# Designing an antibody against AcaC

The target is AcaC, a bacterial protein, and the sequence used here may be just one of its domains.

Target sequence: MIIIQDYINALKKGKIFGSKCNKCGSVTIPPHPVCPDCGNFEMDLFEIKSEGEVKSFTIIYIPPEQFKEESPYIVAIVSLNDGGGSILGRLLEVDPNNPENIKIGMKVKFEPLLKNDKIVVAFRPV

Starting antibody variable domains: VH: EVKLLESGPGLVQPSQTLSLTCTVSGFSVSVSGVSWVRQPPGKGLEWIAAILRNGSKEYNSALKSRLSINRDTSKSQVFLKMNSLQTEDTAIYFCTRAYEEYYIEYWGPGTMVTVSS VL: DIQMTQSPPSLSASLGDKVTITCQASQDISLNLAWYQQKPGKAPRQLIRYAEMEELGTPSRFSGSGSGRDFSFSISNVASEDIASYYCLQYSRLYTFGAGTKLEIK

A model of the two together, with the target as the first chain:
Amino acid sequence: MIIIQDYINALKKGKIFGSKCNKCGSVTIPPHPVCPDCGNFEMDLFEIKSEGEVKSFTIIYIPPEQFKEESPYIVAIVSLNDGGGSILGRLLEVDPNNPENIKIGMKVKFEPLLKNDKIVVAFRPV
Amino acid sequence: EVKLLESGPGLVQPSQTLSLTCTVSGFSVSVSGVSWVRQPPGKGLEWIAAILRNGSKEYNSALKSRLSINRDTSKSQVFLKMNSLQTEDTAIYFCTRAYEEYYIEYWGPGTMVTVSS
Amino acid sequence: DIQMTQSPPSLSASLGDKVTITCQASQDISLNLAWYQQKPGKAPRQLIRYAEMEELGTPSRFSGSGSGRDFSFSISNVASEDIASYYCLQYSRLYTFGAGTKLEIK
């Protein structure tokens, strides 16, 4: 049984888990009990490589209230290595005021933000 | 590769002003702040000052009246000044970088400062 | 300001022992606690962050636990290379180090 709390607890330990469909091989992050591509419900939980590449990004200037003090910041879609699928996360250690320094394809590594009981999926350049 | 390197005078006299420079490479000081941590010989670590990525400055409250931190982003340098030196300010001074202003993850090798007549 | 009370100030252990170091914060810091090892003449090295999350390359015999105000760091099977000083660091509000614990092998 895959539940969202197991995914959250793994993130707190620096690990990303996904689910892989036994029938079609589709990978889902976060893990789901049902394959979104083929409807199969035999899904295997597995640990995904923490490294990946930026596929797209946007800069958040007007954030939700809980992140008000952190703006501007960068949100990116990251393609995780070795067929791990894509995940949305914060891109850290790049200046959002100099967006020309953000390169599609730049290599990144997962590093969570765990402050004040909040967990944010985040990535930093490698 | 992230690196931090301290430079300073080595030996200074009481009542003088200490000037330290941290030269960084592998990141911009505008995307990651820098802190100073000192360690008197045989004693523990003491955080003393930071300049945050947005340029805000924070000081150890016990030392605040004697400290000034500044940066020059174009030179990749952070500067620490400490006025009115006393012998108890003798310490190794480290410059450091924290992950997102959380835990400290990178340390320079430190520079020894001796305050002696 | 947040104070950190680290104990003991020193430990003497035999090889293979288990030792435990504690840090207590003056207020709730959630999981914002890291542990550092410092060998003589060197800069500190981070071993643990977020109270229990080990850095890559940290030997598995090192572990951390705790949340809120009370935190522990343990070394199982103490080895000669573990001779060092150990410090906790709170990073919930600015930075405060514990006073340190010197580990020696008898």
């Amino acid at each position: 049984m895959i539940i969202i709390q197991d995914y959250i607890n793994a993130l707190k330990k620096g690990k990303i888990f996904g689910s892989k469909c036994n029938k079609c091989g589709s990978v889902t992050i976060p893990p789901h009990p049902v394959c979104p591509d083929c409807g199969n419900f035999e899904m295997d939980l597995f640990e995904i490589k923490s490294e990946g590449e930026v596929k797209s990004f946007t800069i958040i200037y007007i954030p939700p209230e809980q992140f008000k003090e952190e703006s501007p910041y960068i949100v990116a879609i990251v393609s995780l290595n070795d067929g791990g699928g894509s995940i949305l996360g914060r891109l850290l250690e790049v200046d959002p005021n100099n967006p020309e320094n953000i390169k599609i394809g730049m290599k990144v590594k997962f590093e969570p933000l765990l402050k004040n009981d909040k967990i944010v999926v985040a990535f930093r350049p490698v | 590769e992230v690196k931090l390197l301290e430079s300073g005078p080595g030996l200074v006299q009481p009542s003088q002003t200490l000037s330290l420079t941290c030269t960084v490479s592998g990141f911009s000081v505008s995307v990651s702040g820098v802190s100073w941590v000192r360690q008197p010989p045989g004693k523990g670590l003491e955080w003393i000052a930071a300049i945050l990525r947005n340029g805000s400055k924070e000081y150890n409250s016990a030392l605040k009246s004697r400290l000034s931190i500044n940066r020059d982003t174009s030179k990749s340098q952070v500067f620490l000044k400490m006025n009115s030196l006393q012998t108890e300010d003798t310490a190794i001074y480290f410059c450091t970088r924290a992950y997102e202003e959380y835990y400290i993850e990178y340390w320079g090798p430190g520079t020894m400062v001796t305050v002696s007549s | 300001d947040i104070q950190m009370t680290q104990s003991p100030p020193s430990l003497s252990a035999s090889l293979g022992d288990k030792v435990t170091i504690t840090c207590q914060a003056s207020q709730d810091i959630s999981l914002n606690l890291a542990w550092y090892q410092q060998k003589p003449g060197k800069a500190p090295r981070q071993l643990i962050r977020y109270a229990e999350m080990e850095e890559l390359g940290t030997p598995s015999r090192f572990s951390g636990s705790g949340s809120g105000r009370d935190f522990s760091f343990s070394i199982s099977n103490v080895a000669s290379e573990d001779i060092a000083s150990y410090y906790c660091l709170q990073y919930s509000r600015l930075y405060t180090f514990g006073a340190g614990t010197k580990l020696e092998i008898k």

The site spans strand residues L113 to K115 and R124, loops bearing L92, E93, E111, P112, N116 and D117, and helical residues such as K13 and E69. It mixes hydrophobic side chains with both charges.

All structures and binding effects described here are computed, not measured. Residues are numbered sequentially along each chain, and antibody residues are labelled heavy-chain or light-chain.

## Mutant 1

Q: What do heavy-chain S30N, R97N and Y99V do to the starting design?

A: Predicted affinity falls sharply, and the antibody cannot be placed reliably. Heavy-chain R97 had formed a salt bridge with target E93, while heavy-chain Y99 lay against target L92, E111, L113 and R124. Losing that charge and ring probably outweighs the peripheral S30N, though no mutation is isolated. The starting design stays.

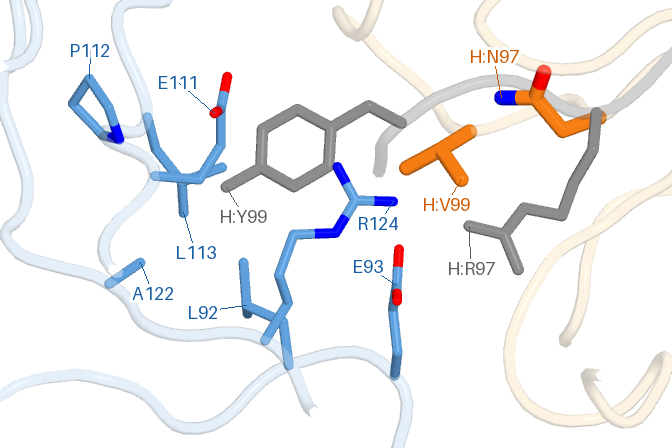
Heavy-chain Y99V and R97N are overlaid on the starting pose near target L92, E93 and R124, with old side chains gray, new ones orange and target residues blue. In every panel, a dashed line is a polar contact in that particular model; the discussion ignores those that don't recur across predictions.

## Mutant 2

Q: How do heavy-chain S32L and Y99F fare?

A: The pair ranks better and becomes the best design so far. Leucine reaches target E93, where serine had no lasting contact. Phenylalanine gives up tyrosine's hydrogen bond to the target E111 backbone but still covers L92, E111 and R124 as the pose shifts. The hydroxyl appears dispensable, although neither mutation can take the credit alone.

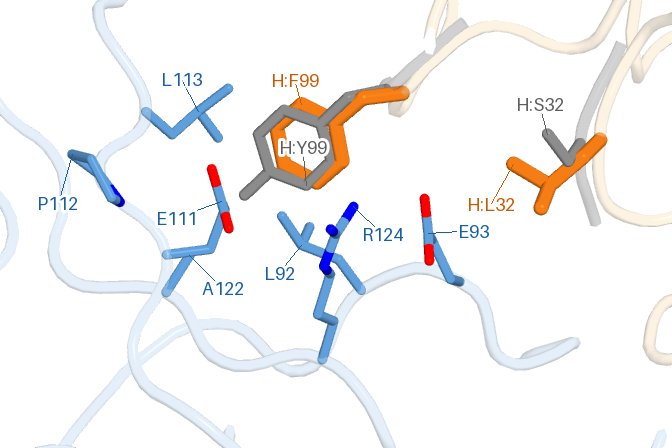
Heavy-chain Y99F and S32L are shown with target L92, E93, E111 and R124.

## Mutant 3

Q: What follows from heavy-chain L32F, E100Y and Y102E?

A: Predicted affinity is much lower, with no dependable pose, so all three are dropped. Heavy-chain L32 had touched target E93, heavy-chain E100 had bonded to that residue's backbone, and heavy-chain Y102 had rested on target L113. Crowding at position 32, or a charge facing that leucine, could be responsible.

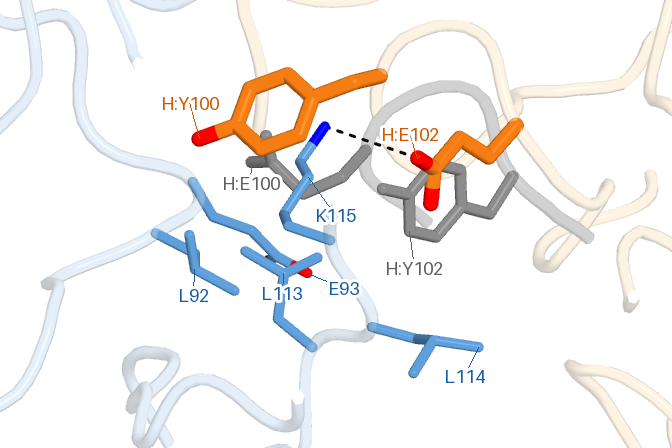
Heavy-chain E100Y and Y102E appear beside target L92, E93 and L113.

## Mutant 4

Q: What about heavy-chain R97K and E105D with light-chain L31V?

A: The set is predicted to be harmless but no help, and is not kept. Heavy-chain K97 and D105 preserve the salt bridges to target E93 and R124, respectively, suggesting that charge matters more here than exact shape. The shorter light-chain V31 only grazes target L114.

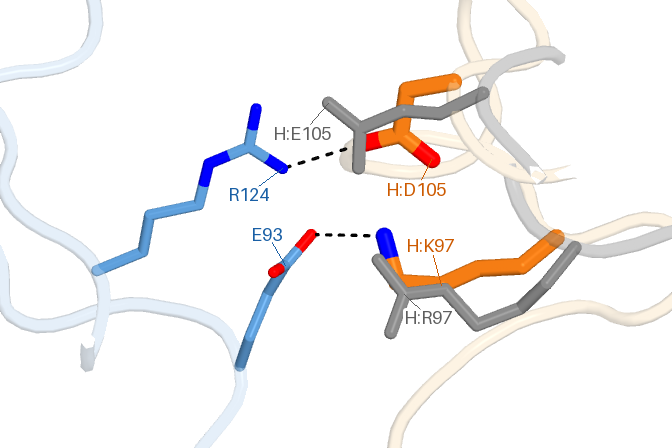
Heavy-chain R97K and E105D are drawn with target E93 and R124.

## Mutant 5

Q: How does the design respond to heavy-chain L32Y and A98L?

A: It ranks worse, its pose is uncertain, and both mutations are discarded. Heavy-chain L32 had fitted against target E93, while heavy-chain A98 had no stable target contact. Both replacements add bulk, which may crowd the interface or distort the antibody's loops.

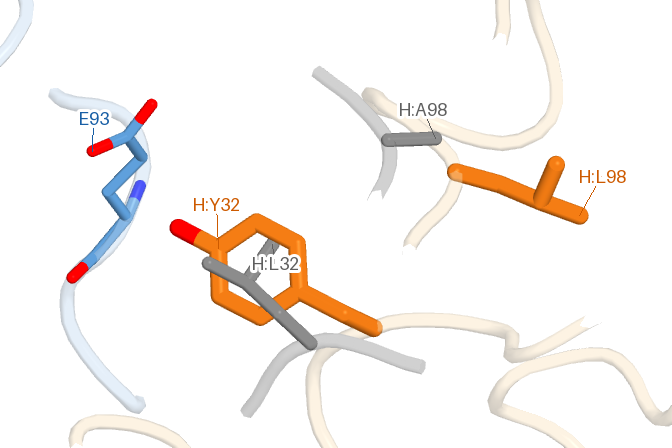
Heavy-chain L32Y and A98L are shown near target E93.

## Mutant 6

Q: What comes of heavy-chain S30N and E100V with light-chain Y50I?

A: Predicted affinity is essentially unchanged, so the best design so far stands. Heavy-chain N30 stays off the target. Heavy-chain V100 keeps target L92 but loses both a backbone bond to E93 and the repulsion from its charge. Light-chain I50 trades a hydrogen bond to target P112 and contact with L114 for nonpolar contact with P112. Gains and losses may cancel in the shifted pose.

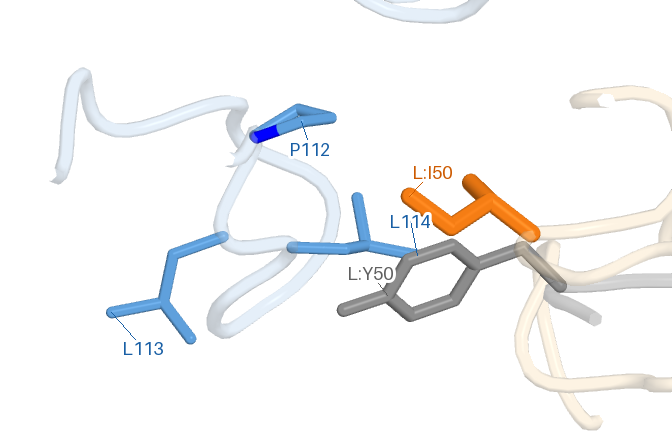
Light-chain Y50I is shown beside target P112, L113 and L114.

## Mutant 7

Q: What does light-chain S30K do?

A: The predicted effect is neutral, and the mutation is left behind. Serine had hydrogen-bonded to target D117. Lysine might be expected to pair with that aspartate, yet it only brushes it. Opposite charges need suitable geometry to form a salt bridge.

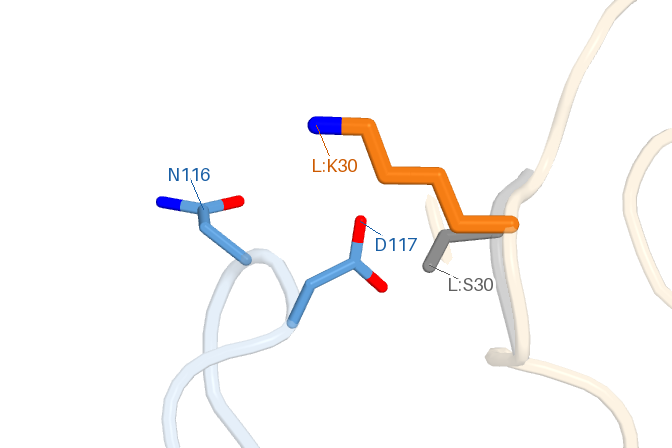
Light-chain S30K appears with target N116 and D117.

## Mutant 8

Q: How does heavy-chain E100Y fare alone?

A: It ranks about level with the best design so far and is not adopted. Tyrosine retains the contact with target L92 and the bond to the E93 backbone, while removing a like-charge pairing. Its tolerance here suggests that mutant 3 suffered from its other mutations or from the combination.

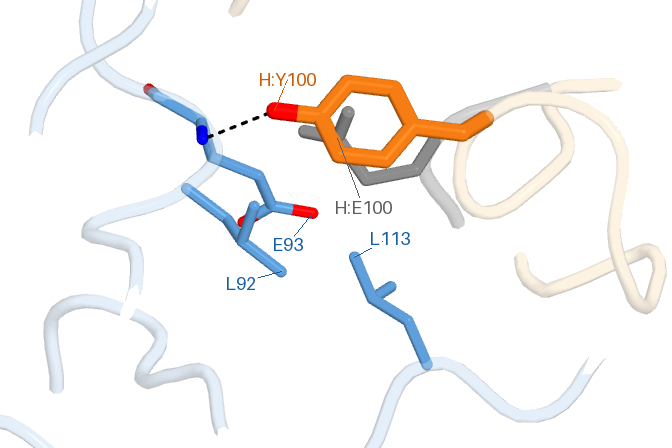
Heavy-chain E100Y is drawn with target L92, E93 and L113.

## Mutant 9

Q: What happens with heavy-chain V31T, F99A and E100R?

A: The predicted effect is strongly negative, no trustworthy pose emerges, and the set is rejected. Heavy-chain V31 had touched target E93 and V94, and heavy-chain E100 had met L92 and E93. Alanine cannot fill the space that heavy-chain F99 occupied among target L92, E111 and R124. That is a plausible cause, though not an isolated one.

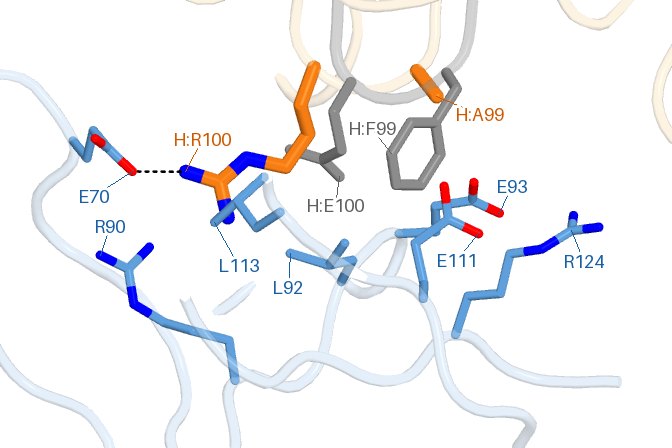
Heavy-chain E100R and F99A are shown with target L92, E93, E111 and R124.

## Mutant 10

Q: What is the effect of heavy-chain Y102W?

A: Predicted affinity falls, so tyrosine stays. Tyrosine had rested against target L113, whereas tryptophan leans on K115 instead. The larger ring presumably fits the leucine's hydrophobic surface less well.

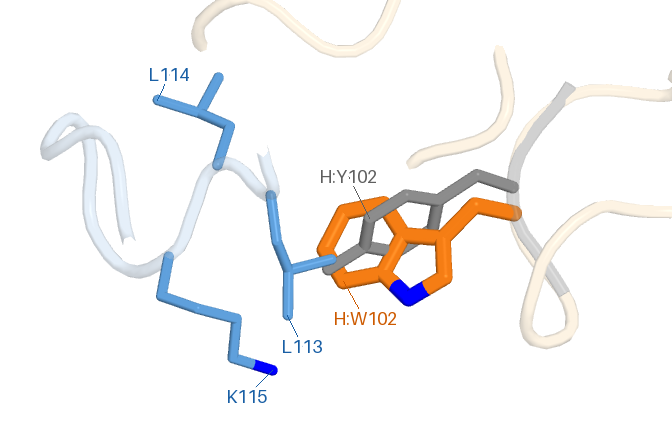
Heavy-chain Y102W appears beside target L113, L114 and K115.

## Mutant 11

Q: What does light-chain E55S do?

A: Predicted affinity rises, making this the best design so far. Neither residue holds a lasting target contact, so the cause appears indirect. Elsewhere, heavy-chain E100, heavy-chain Y102 and light-chain Y50 gain contact along target P112 to L114, while heavy-chain V31 loses E93 and V94. Removing the charge may let the loops settle differently.

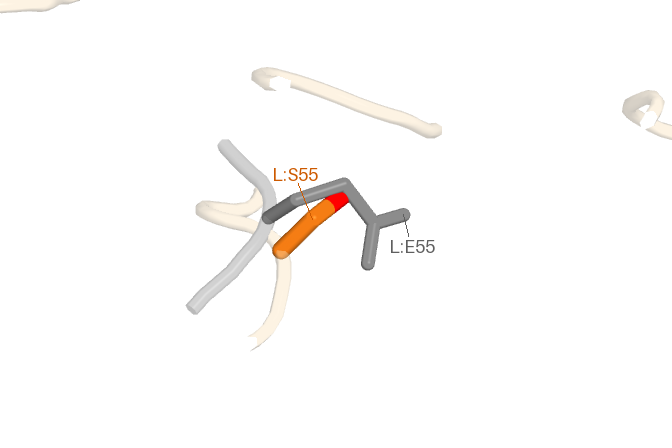
Light-chain E55S is shown with no target residue close enough to draw.

## Mutant 12

Q: How do heavy-chain L52K and N54K fare with light-chain S30D?

A: Together they are predicted to be helpful, and all three are carried forward. Heavy-chain K54 bonds to the target S71 backbone, which asparagine did not, while heavy-chain position 52 remains out of contact. Light-chain D30 replaces a hydrogen bond to target D117 with a like-charge pairing. The lysine's new reach may outweigh that repulsion, but the contributions are not separated.

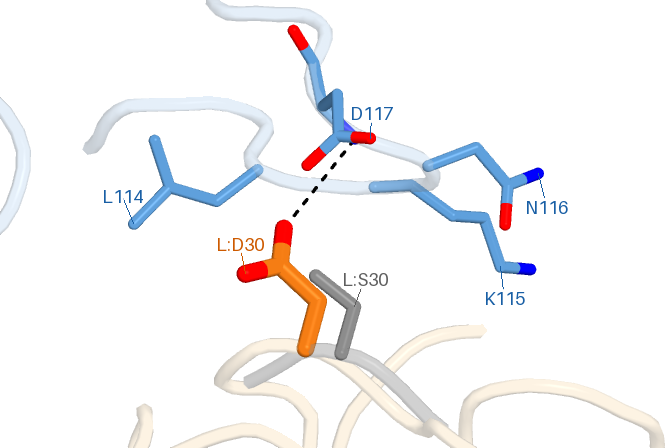
Light-chain S30D is drawn with target K115, N116 and D117.

## Mutant 13

Q: What results from heavy-chain K54S and F99R?

A: This mutant ranks far worse and is set aside. Serine loses the bond to target S71. Arginine gains a salt bridge with target E111 and backbone bonds to E111 and P112, but abandons L92 and L113 and brings positive charge near R124. The new polar contacts apparently cannot repay these combined costs.

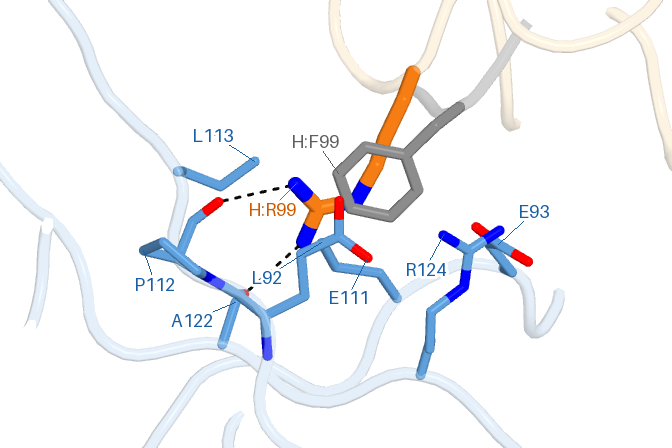
Heavy-chain F99R is shown among target L92, E111, P112, L113 and R124.

## Mutant 14

Q: What about heavy-chain F99L and E105R?

A: Predicted affinity is lower, and neither is retained. Leucine keeps target L92 and E111 and touches E93, but misses L113 and R124. The charge reversal at heavy-chain position 105 turns a salt bridge with target R124 into repulsion. Both mutations lessen the hold on R124, which may explain the decline.

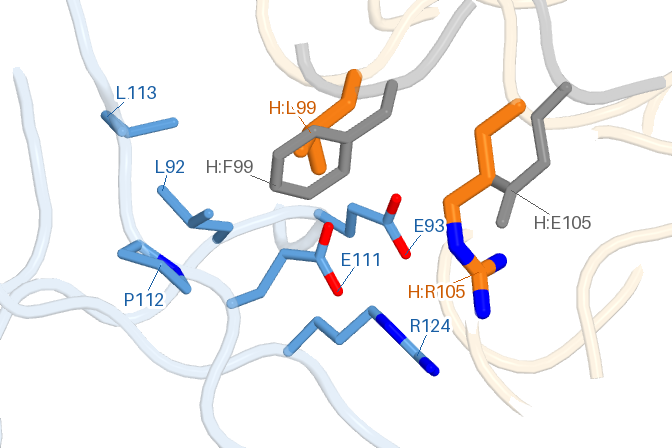
Heavy-chain F99L and E105R appear with target L92, E93, L113 and R124.

## Mutant 15

Q: How does light-chain M53L fare?

A: It is predicted to be harmful, so methionine remains. Leucine keeps methionine's contacts with target K13 and G14 and adds P112, so the contacts do not explain the loss. Perhaps the flexible, unbranched methionine fits with less strain.

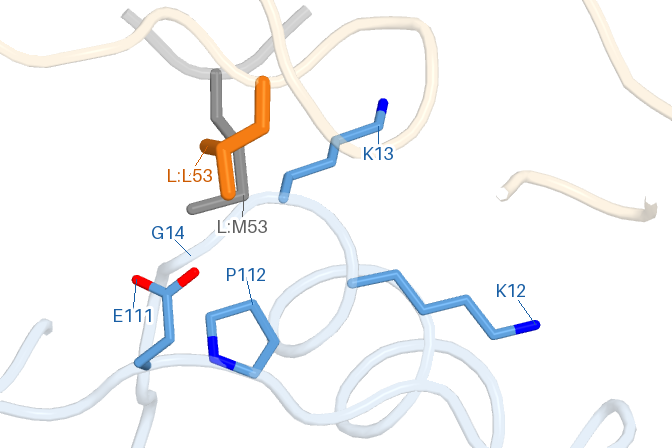
Light-chain M53L is shown near target K13, G14 and P112.

## Mutant 16

Q: What does light-chain D30E do?

A: The predicted effect is positive, and the mutation is kept. Aspartate had merely sat near the like charge of target D117. Glutamate shares that drawback, but also lies against N116 and hydrogen-bonds to the backbone of both residues. Its extra methylene probably brings the carboxylate within reach. Light-chain Y91 also gains a backbone bond to target K115.

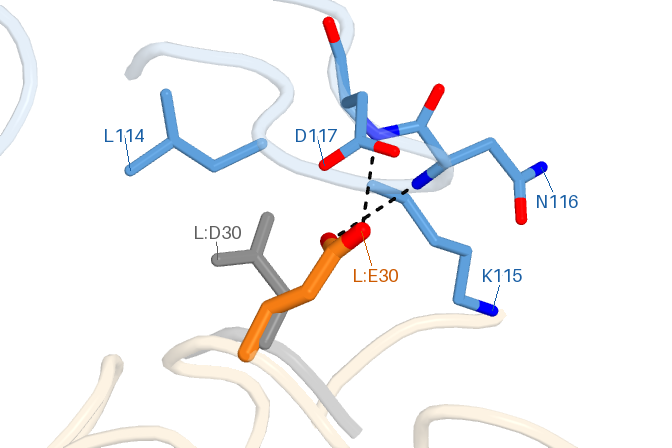
Light-chain D30E is drawn with target K115, N116 and D117.

## The final design

Mutant 16 is the best overall, with a confidently modelled interface and far higher predicted affinity than the start. It carries heavy-chain S32L, L52K, N54K and Y99F, plus light-chain S30E and E55S.

Final sequences: VH: EVKLLESGPGLVQPSQTLSLTCTVSGFSVSVLGVSWVRQPPGKGLEWIAAIKRKGSKEYNSALKSRLSINRDTSKSQVFLKMNSLQTEDTAIYFCTRAFEEYYIEYWGPGTMVTVSS VL: DIQMTQSPPSLSASLGDKVTITCQASQDIELNLAWYQQKPGKAPRQLIRYAEMESLGTPSRFSGSGSGRDFSFSISNVASEDIASYYCLQYSRLYTFGAGTKLEIK

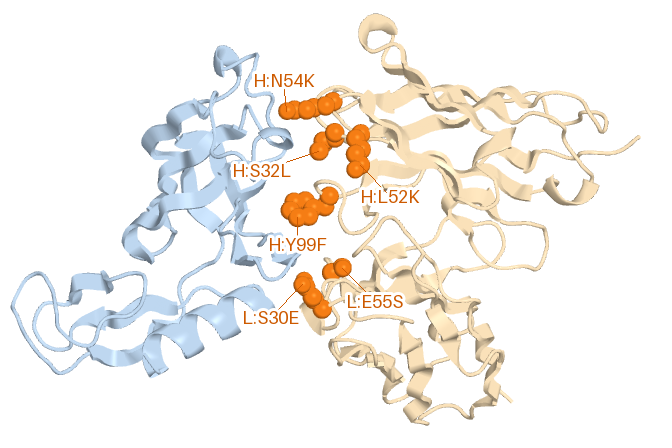
The final complex shows the target in pale blue, the antibody in pale orange and the mutated side chains as orange spheres.

## What AcaC wants from a binder

At the centre, the predictions favor an aromatic ring at heavy-chain 99, over target L92, L113 and R124, and tyrosine at heavy-chain 102 against L113. Around these, they favor a positive residue at heavy-chain 97 for target E93 and a negative one at heavy-chain 105 for R124. The final model also holds target E111 through light-chain R49 and heavy-chain Y103, both untested. Heavy-chain 100 is more forgiving, accepting tyrosine as well as glutamate.

At the edges, the predictions favor long side chains that hydrogen-bond to the target backbone: glutamate at light-chain 30 and, on evidence from combined mutations, lysine at heavy-chain 54. Leucine at heavy-chain 32, methionine at light-chain 53 and serine at light-chain 55 complete the preferred pattern.

They argue against tryptophan at heavy-chain 102 and leucine at light-chain 53. Non-aromatic residues at heavy-chain 99, aromatic ones at heavy-chain 32, and removing or reversing the charges at heavy-chain 97 and 105 also look best avoided, although each was tested only alongside other mutations.